# Shaping an antibody interface on a streptococcal EIIB

The starting design is an antibody Fv whose heavy chain (HC) and light chain (LC) loops sit across the strands and neighbouring loops of EIIB, a PTS transporter subunit from Streptococcus. All structures and outcomes here are a structural model's predictions, plausible but untested by experiment.

Target: MASNTEIAKQVINAIGGASNVRSVAHCATRLRVMVKDETVIDKNTVENIEKVQGAFFNSGQYQIIFGTGTVNKIYDEVVAQGLTTTSNSDQKAAAATQGTAYQRAIRTF

Starting design: VH: EVQLVESGGGLVQPGGSLRLSCAASGFTFSDSSMHWVRQAPGKGLEWVAYILVDAGVTSYADSVKGRFTISADTSKNTAYLQMNSLRAEDTAVYYCARDDLDLDGAIAYWGQGTLVTVSS VL: DIQMTQSPSSLSASVGDRVTITCRASQSIGDRLAWYQQKPGKAPKLLIYSASSLHSGVPSRFSGSRSGTDFTLTISSLQPEDFATYYCQQRRGFTSTFGQGTKVEIK

A model of the two together, with the target as the first chain:
């Protein structure tokens, strides 16, 4: 049985390492990650990590399902490893602003 | 108390369509994952479909892909199974069910089922 | 697609017997397996989750174990109310598969 520290490290490695992570948030059951490059995410490895119950991309976030108590513990380990963290609402706002800026850039050119 | 009540079963001809409903109460529906599981007469359980209600993530058994659609309406606390191009082998009791992430996604809550009969 | 091969398809046993039912997954699923009991005309009832965890209210004579991709449900001392059909079920990500079922008959 892997420790929560080991699970957190496996997650970070599978999503492209800390250098690929813009921010980490969580909700009641899911860890939510904004990444720099989605194509680096090893989705099959993420889904096979212990205690992961599924993962998917939605609303500009890569969302990893852990469950109510487990997600808090994994998030605490992510904080301990020094990744940039934020609230879920701020992360969603950042994702929406990034899309809007892209749309404006396209229109200008 | 969690309750799941299926409705909408009945007799339908091959090639026909039917929509099943699953009225849910006693839990926060938008936070839930819902399943449809069917059982042909005298046969075993067959998983049919899944929805993560708030995100709209869906998946289906190969036997029903392209013919069945699971959906949810959070304003009515109701999950649906739209069944199109029905075949005789779709004849079964259809259960709606809710998994529980605190039980590692095991299905702890089941409705009583609704019978679908596909026959000419 | 992960296949679950459940055996035996049926068995007969006497009250007090130890009964074992097995499921094999076609690929690794970790501990992502549940066991259910179903009596005629009723919905299934969850017995075991996470391969070996006993669900609330389930008698302690029921237990589950895993060795690699092989999973076992054990009833340590069969009771008359244990006449039923038993199913294993895997869930990995957003898909699920049930075993074919094992009918347990009391002599």
């Amino acid at each position: 049985m892997a420790s929560n520290t080991e699970i957190a490290k496996q997650v970070i490695n599978a999503i492209g390492g800390a250098s690929n992570v813009r921010s980490v948030a969580h909700c009641a059951t899911r860890l939510r990650v904004m990444v720099k490059d989605e194509t680096v995410i090893d989705k099959n490895t993420v889904e096979n990590i212990e205690k992961v119950q599924g993962a998917f991309f939605n609303s500009g976030q890569y969302q990893i399902i852990f469950g109510t108590g487990t997600v808090n513990k994994i998030y605490d380990e992510v904080v301990a490893q020094g990744l940039t963290t934020t609230s879920n609402s701020d992360q969603k706002a950042a994702a929406a602003t990034q899309g809007t800026a892209y749309q404006r850039a396209i229109r200008t050119f | 108390e969690v309750q799941l009540v299926e409705s909408g079963g009945g007799l339908v001809q091959p090639g026909g369509s039917l929509r099943l409903s699953c009225a849910a109460s006693g839990f926060t529906f938008s936070d839930s994952s819902m399943h449809w599981v069917r059982q042909a007469p005298g046969k075993g359980l067959e998983w049919v479909a899944y929805i993560l209600v708030d995100a709209g993530v869906t998946s289906y058994a190969d036997s029903v892909k392209g013919r069945f659609t699971i959906s949810a309406d959070t304003s009515k606390n109701t999950a649906y199974l739209q069944m199109n191009s029905l075949r005789a082998e779709d004849t079964a009791v259809y259960y709606c069910a809710r998994d529980d992430l605190d039980l590692d996604g095991a299905i702890a809550y089941w409705g009583q089922g609704t019978l679908v009969t596909v026959s000419s | 697609d992960i296949q679950m091969t459940q055996s035996p398809s049926s068995l007969s046993a006497s009250v007090g017997d130890r009964v074992t039912i097995t499921c094999r997954a076609s690929q690794s699923i970790g501990d992502r397996l549940a066991w259910y009991q179903q009596k005629p005309g009723k919905a299934p009832k969850l017995l075991i989750y996470s391969a070996s965890s006993l669900h609330s209210g389930v008698p302690s004579r029921f237990s589950g174990s895993r060795s690699g991709t092989d999973f076992t449900l054990t009833i340590s001392s069969l009771q008359p109310e244990d006449f039923a059909t038993y199913y294993c079920q895997q869930r990995r990500g957003f898909t699920s598969t049930f075993g074919q079922g094992t009918k347990v008959e009391i002599k």

Numbering runs sequentially along each chain, without an antibody numbering scheme. Residues marked HC or LC belong to the binder, and unmarked ones to the target.

HC Leu52, HC Ala55, HC Val57 and LC Phe94 gather around Phe56, while HC Asp54 forms a salt bridge with Arg30. HC Leu101 lies against Thr29, Gln53 and Ile65. LC Arg32 hydrogen-bonds to the backbone of Glu47, Ile49 and Val52, and LC Arg92 to Asn48. This design begins as the current lead, against which each new one is compared.

## The HC loop beside Gln53

The first design changes HC Gly105 to Ala, where the glycine backbone hydrogen-bonds to Gln53. The variant is predicted to perform better and becomes the current lead. The alanine only grazes Gln53, but LC Arg91 gains hydrogen bonds to that residue and HC Leu101 reaches Gly67. A methyl group restricts backbone freedom and may settle the loop in a way that helps its neighbours.

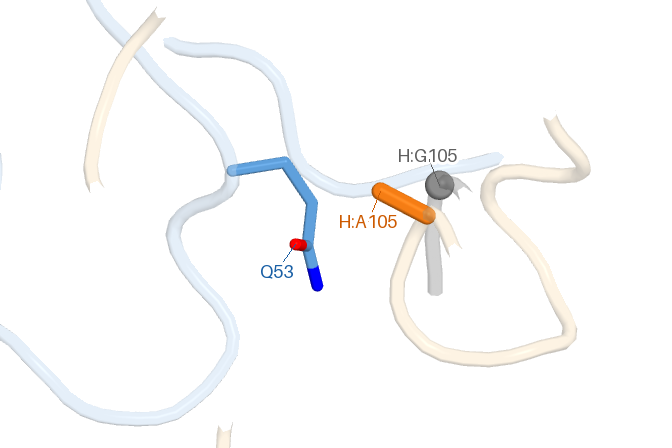
HC Gly105 to Ala beside Gln53, with the old side chain gray, the new one orange and target residues blue. Throughout, dashed lines are the polar contacts of just the one model drawn; a bond that most other predictions lack is treated as absent in the text.

The next design changes HC Ala105 to Thr, at that same light contact with Gln53. Predicted binding is far weaker than the current lead's. Threonine packs against Gln53, but LC Arg91 loses its hold there, suggesting that the branched side chain crowds out a more useful partner.

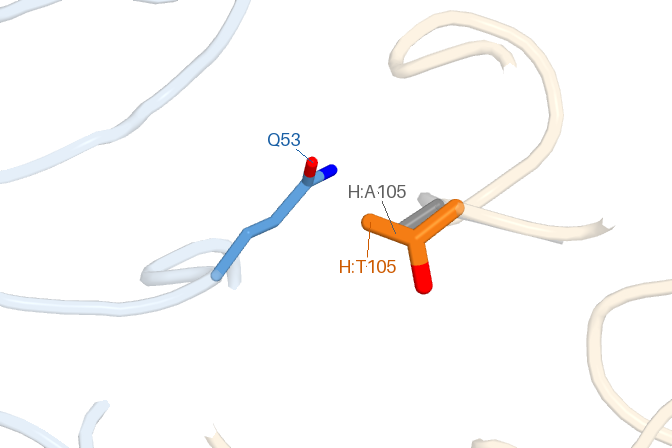
HC Ala105 to Thr, with Gln53.

## The LC contacts from Glu47 to Phe56

LC Phe94 to Ser replaces a ring that covers Gly54, Ala55, Phe56 and Ile65. The complex is expected to form far less readily, and the model cannot place the antibody reliably. A small, polar serine probably leaves this greasy patch uncovered.

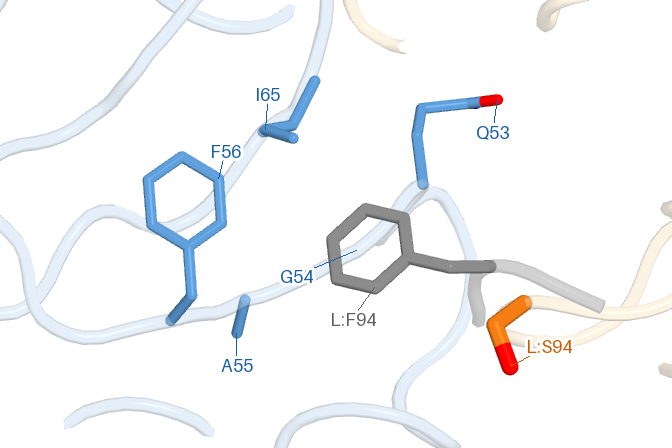
LC Phe94 to Ser, with Gly54, Ala55, Phe56 and Ile65.

LC Arg32 to Tyr alters the residue that, in the current lead, hydrogen-bonds to the backbone of Ile49 and Val52. This design is predicted to perform far worse, and no dependable binding arrangement emerges. Arginine can donate to several backbone carbonyls at once, which a lone hydroxyl on a rigid ring probably cannot imitate.

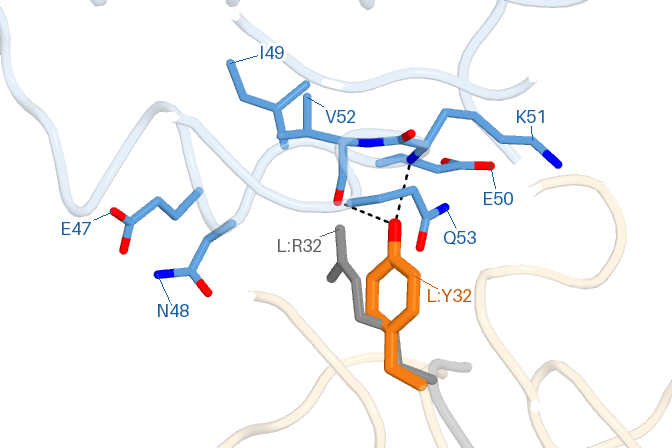
LC Arg32 to Tyr, with the stretch from Glu47 to Gln53.

LC Arg32 to Thr puts a short polar residue at the same backbone contacts. It appears from the model to bind far less strongly. Threonine makes no lasting target contact, presumably for lack of reach. The hydrogen bonds from LC Arg91 to Gln53 also disappear, as does the contact of HC Leu101 with Gly67.

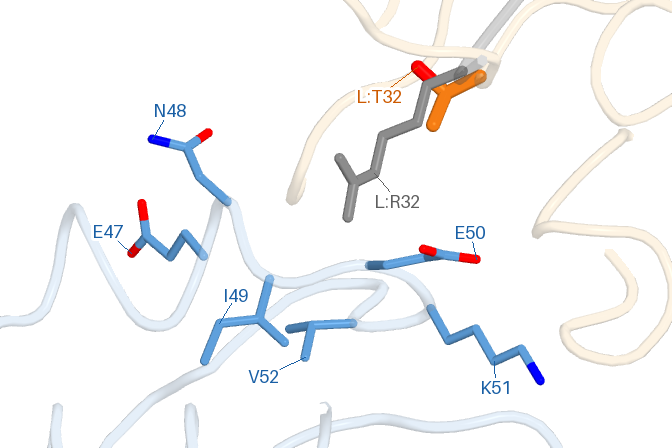
LC Arg32 to Thr, with the stretch from Glu47 to Val52.

With LC Arg32 to Ser, a still smaller residue faces Ile49 and Val52. The modelled complex forms far less readily and its arrangement is uncertain. Taken together, these substitutions suggest that the site needs arginine's length and charged tip.

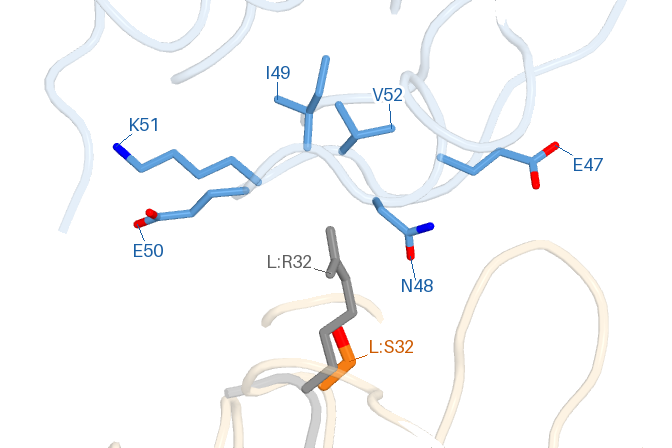
LC Arg32 to Ser, with the stretch from Glu47 to Val52.

## The surface around Arg30, Phe56 and Ile65

HC Leu52 to Tyr enlarges a side chain resting on Phe56. The design performs worse than the current lead in the prediction. Yet tyrosine hydrogen-bonds to Thr29 and Arg30 and packs against Arg30, Phe56 and Ile65, while HC Asp31 now touches Thr29. These contacts do not explain the decline, a reminder that touching more need not help.

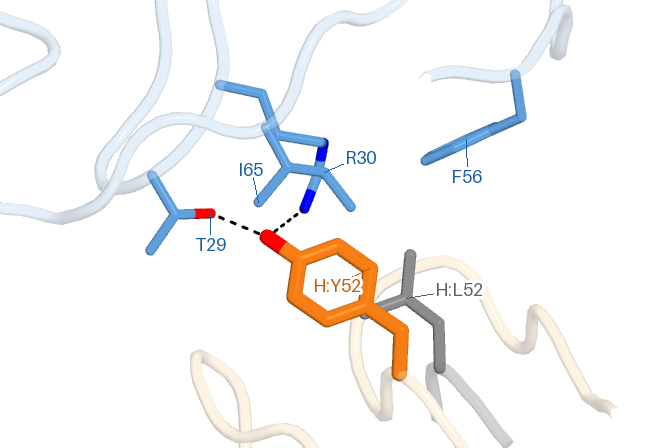
HC Leu52 to Tyr, with Thr29, Arg30, Phe56 and Ile65.

HC Leu101 to Asn changes the residue lying on Thr29, Gln53, Ile65 and Gly67. The variant is expected to bind far less strongly, and its position on the target is unresolved. Asparagine is close to leucine in size, so the likely problem is burying a polar amide against Ile65.

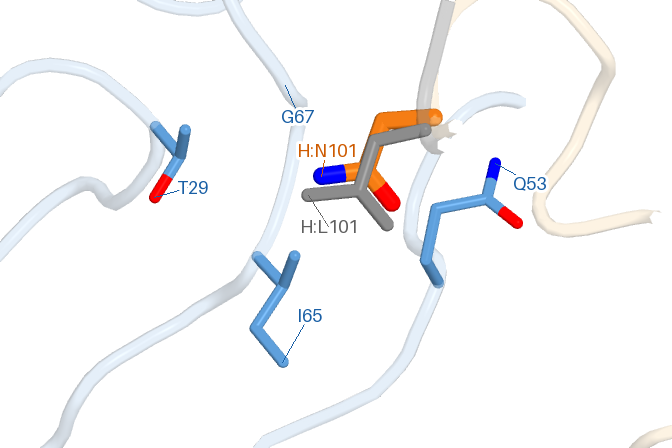
HC Leu101 to Asn, with Thr29, Gln53, Ile65 and Gly67.

One design pairs HC Asp54 to Asn, at the Arg30 salt bridge, with LC Phe94 to Tyr, on the patch around Phe56. The complex is predicted to form far less readily, with no trustworthy placement. Either the lost charge or a hydroxyl on nonpolar surface could be responsible, and the pair cannot separate them.

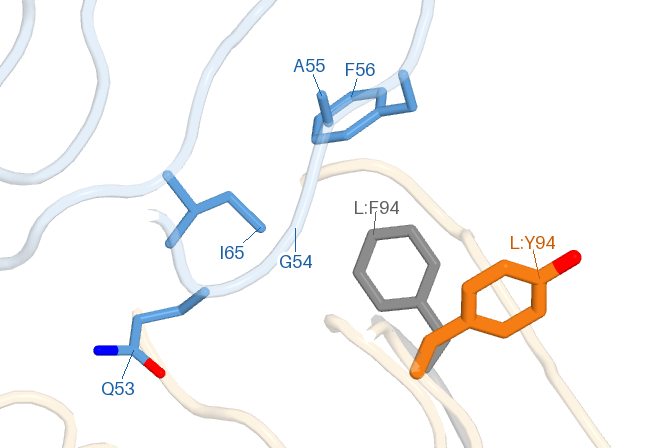
LC Phe94 to Tyr, laid onto the earlier design's pose, with Gly54, Ala55, Phe56 and Ile65.

## The polar side around Gln53 and Asn48

HC Asp104 to Asn neutralises a residue that hydrogen-bonds to Gln53. This design is predicted to perform better and takes over as the current lead. Asparagine keeps the bond and LC Arg32 now packs against Asn48, although LC Arg91 loses some of its contact with Gln53. Since glutamine is uncharged, an amide may serve as its partner at a lower cost of shedding water than a carboxylate.

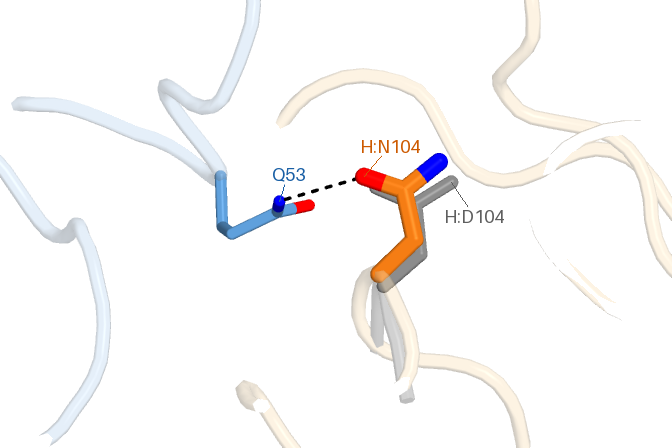
HC Asp104 to Asn, with Gln53.

HC Ala105 to Asn comes together with LC Arg92 to Asn. In the current lead, the alanine packs against Gln53 and the arginine hydrogen-bonds to Asn44 and Asn48. Computed binding is far weaker. HC Asn105 adds a hydrogen bond to Gln53, but LC Asn92 scarcely reaches Asn48, and LC Arg32 loses touch with Asn48 and the Ile49 backbone. A loosened LC grip is one possible cause, crowding at HC position 105 another.

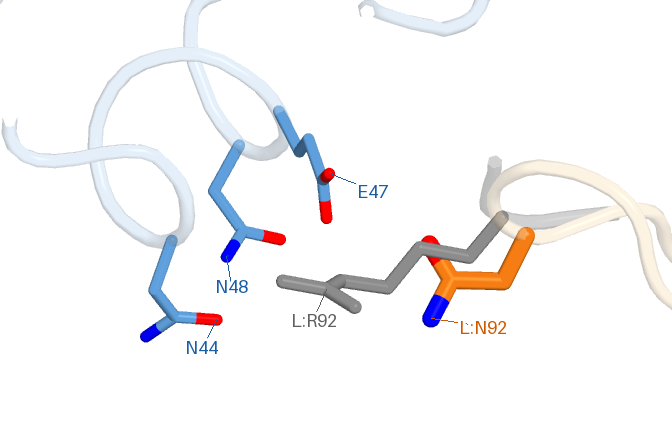
LC Arg92 to Asn, with Asn44, Glu47 and Asn48.

Another design combines HC Ala55 to Phe, at a contact with Phe56, and LC Arg32 to Tyr, at the contacts spanning Glu47 to Val52. The complex is expected to form far less readily, and no convincing arrangement is found. The tyrosine substitution was already damaging alone, so little can be learned about the phenylalanine.

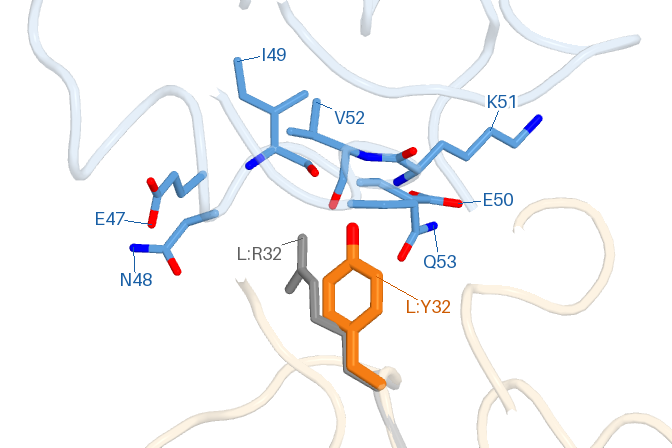
LC Arg32 to Tyr, laid onto the earlier design's pose, with the stretch from Glu47 to Gln53.

## The face from Thr29 to Phe56

HC Asp31 to Ile changes a residue with no stable target contact, and is joined by HC Leu101 to Tyr, where leucine covers Thr29, Gln53, Ile65 and Gly67. The design performs better in the model, and both substitutions enter the current lead. Isoleucine packs against Thr29, while tyrosine covers Thr29, Ile65 and Gly67 and hydrogen-bonds to Gln53 through its backbone. HC Leu52 gains contact with Arg30, and HC Asn104 loses its bond to Gln53. Fuller nonpolar cover around Thr29 may explain the gain, though neither substitution can be credited alone.

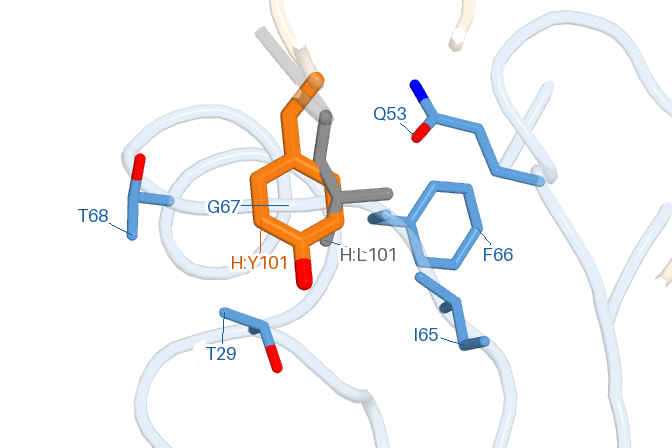
HC Leu101 to Tyr, with Thr29, Gln53, Ile65 and Gly67.

HC Val57 to Thr swaps a methyl for a hydroxyl in a side chain packed against Phe56. Predicted binding is far weaker than the current lead's. Threonine only brushes the ring, although HC Tyr101 gains packing against Gln53. The shape is nearly unchanged, which points to polarity as the problem.

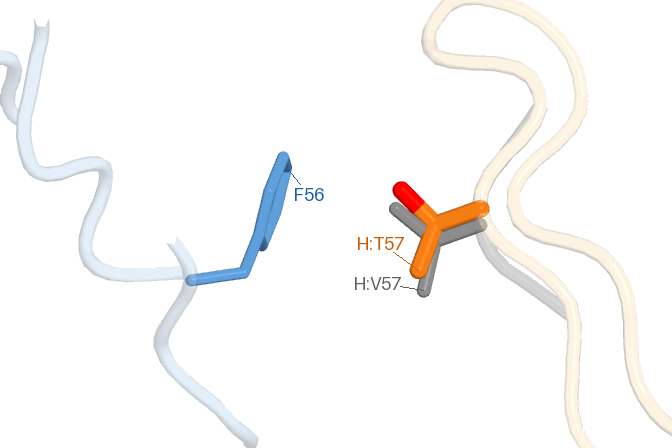
HC Val57 to Thr, with Phe56.

LC Phe94 to His changes the ring over Gly54, Ala55, Phe56 and Ile65. The modelled complex forms far less readily and lacks a reliable geometry. Histidine is aromatic, but its polar nitrogens probably suit this patch poorly.

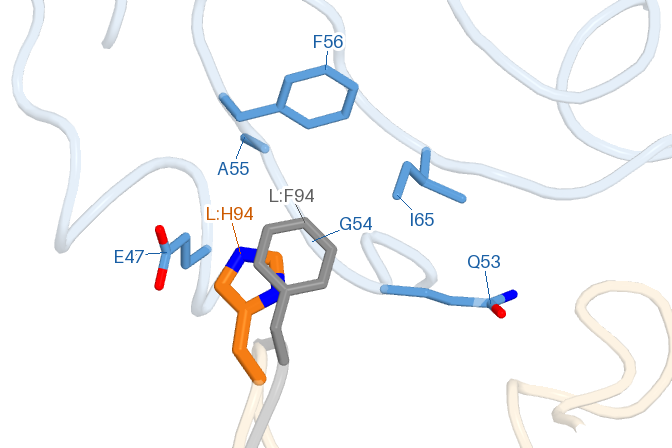
LC Phe94 to His, with Gly54, Ala55, Phe56 and Ile65.

LC Phe94 to Leu places an aliphatic side chain on the same patch. This design is predicted to perform better and becomes the current lead. Leucine packs only against Phe56, and HC Val57 gains contact with Asn58. Set beside serine and histidine, this suggests that nonpolar character matters more than a ring, and the smaller leucine may let neighbouring loops sit closer.

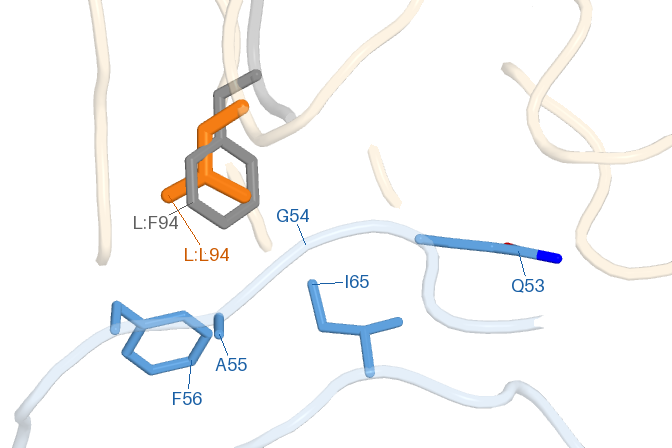
LC Phe94 to Leu, with Gly54, Ala55, Phe56 and Ile65.

HC Tyr101 to Gln is paired with LC Leu94 to Asp, changing the cover on Thr29, Ile65 and Gly67 and that on Phe56. The variant is expected to bind far less strongly, and the model cannot settle on a placement. Both substitutions put polar groups on largely nonpolar surface, echoing earlier losses, but their shares of the effect are unknown.

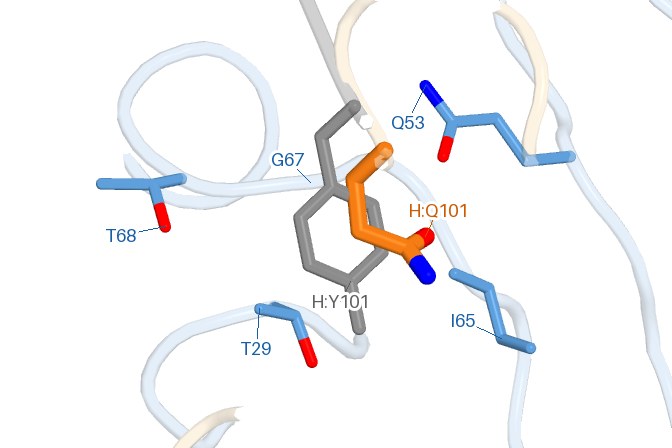
HC Tyr101 to Gln, with Thr29, Gln53, Ile65 and Gly67.

## What the target asks of a binder

The best design carries HC Ile31, HC Tyr101, HC Asn104, HC Ala105 and LC Leu94. It is predicted to be far better than the starting design, and its interface is modelled with confidence.

Final design: VH: EVQLVESGGGLVQPGGSLRLSCAASGFTFSISSMHWVRQAPGKGLEWVAYILVDAGVTSYADSVKGRFTISADTSKNTAYLQMNSLRAEDTAVYYCARDDYDLNAAIAYWGQGTLVTVSS VL: DIQMTQSPSSLSASVGDRVTITCRASQSIGDRLAWYQQKPGKAPKLLIYSASSLHSGVPSRFSGSRSGTDFTLTISSLQPEDFATYYCQQRRGLTSTFGQGTKVEIK

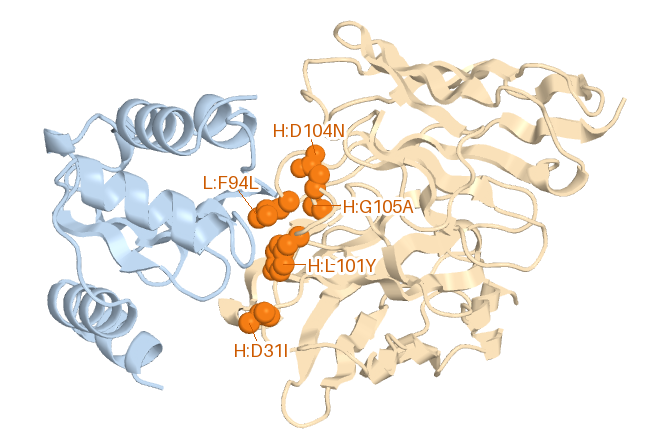
The whole final complex, with the target pale blue, the binder pale orange and side chains that differ from the start as orange spheres.

The predictions favor nonpolar cover for Phe56, from HC Leu52, HC Ala55, HC Val57 and LC Leu94. Across Thr29, Ile65 and Gly67 they favor a substantial, mostly hydrophobic residue at HC position 101, with tyrosine there and HC Ile31 supported as a pair. Near Gln53 they prefer a small alanine at HC position 105 and a neutral amide at HC position 104.

At the polar edge, the clearest preference is for LC Arg32, bonding to the backbone of Glu47, Ile49 and Val52. The best design also keeps the salt bridges from LC Arg92 to Glu47 and from HC Asp54 to Arg30, though neither binder residue is tested alone.

The predictions disfavor replacing LC Arg32, adding bulk at HC positions 52 or 105, and putting small or medium polar residues at HC positions 57 and 101 or LC position 94. On this target, matching each patch's chemistry appears to matter more than adding contacts.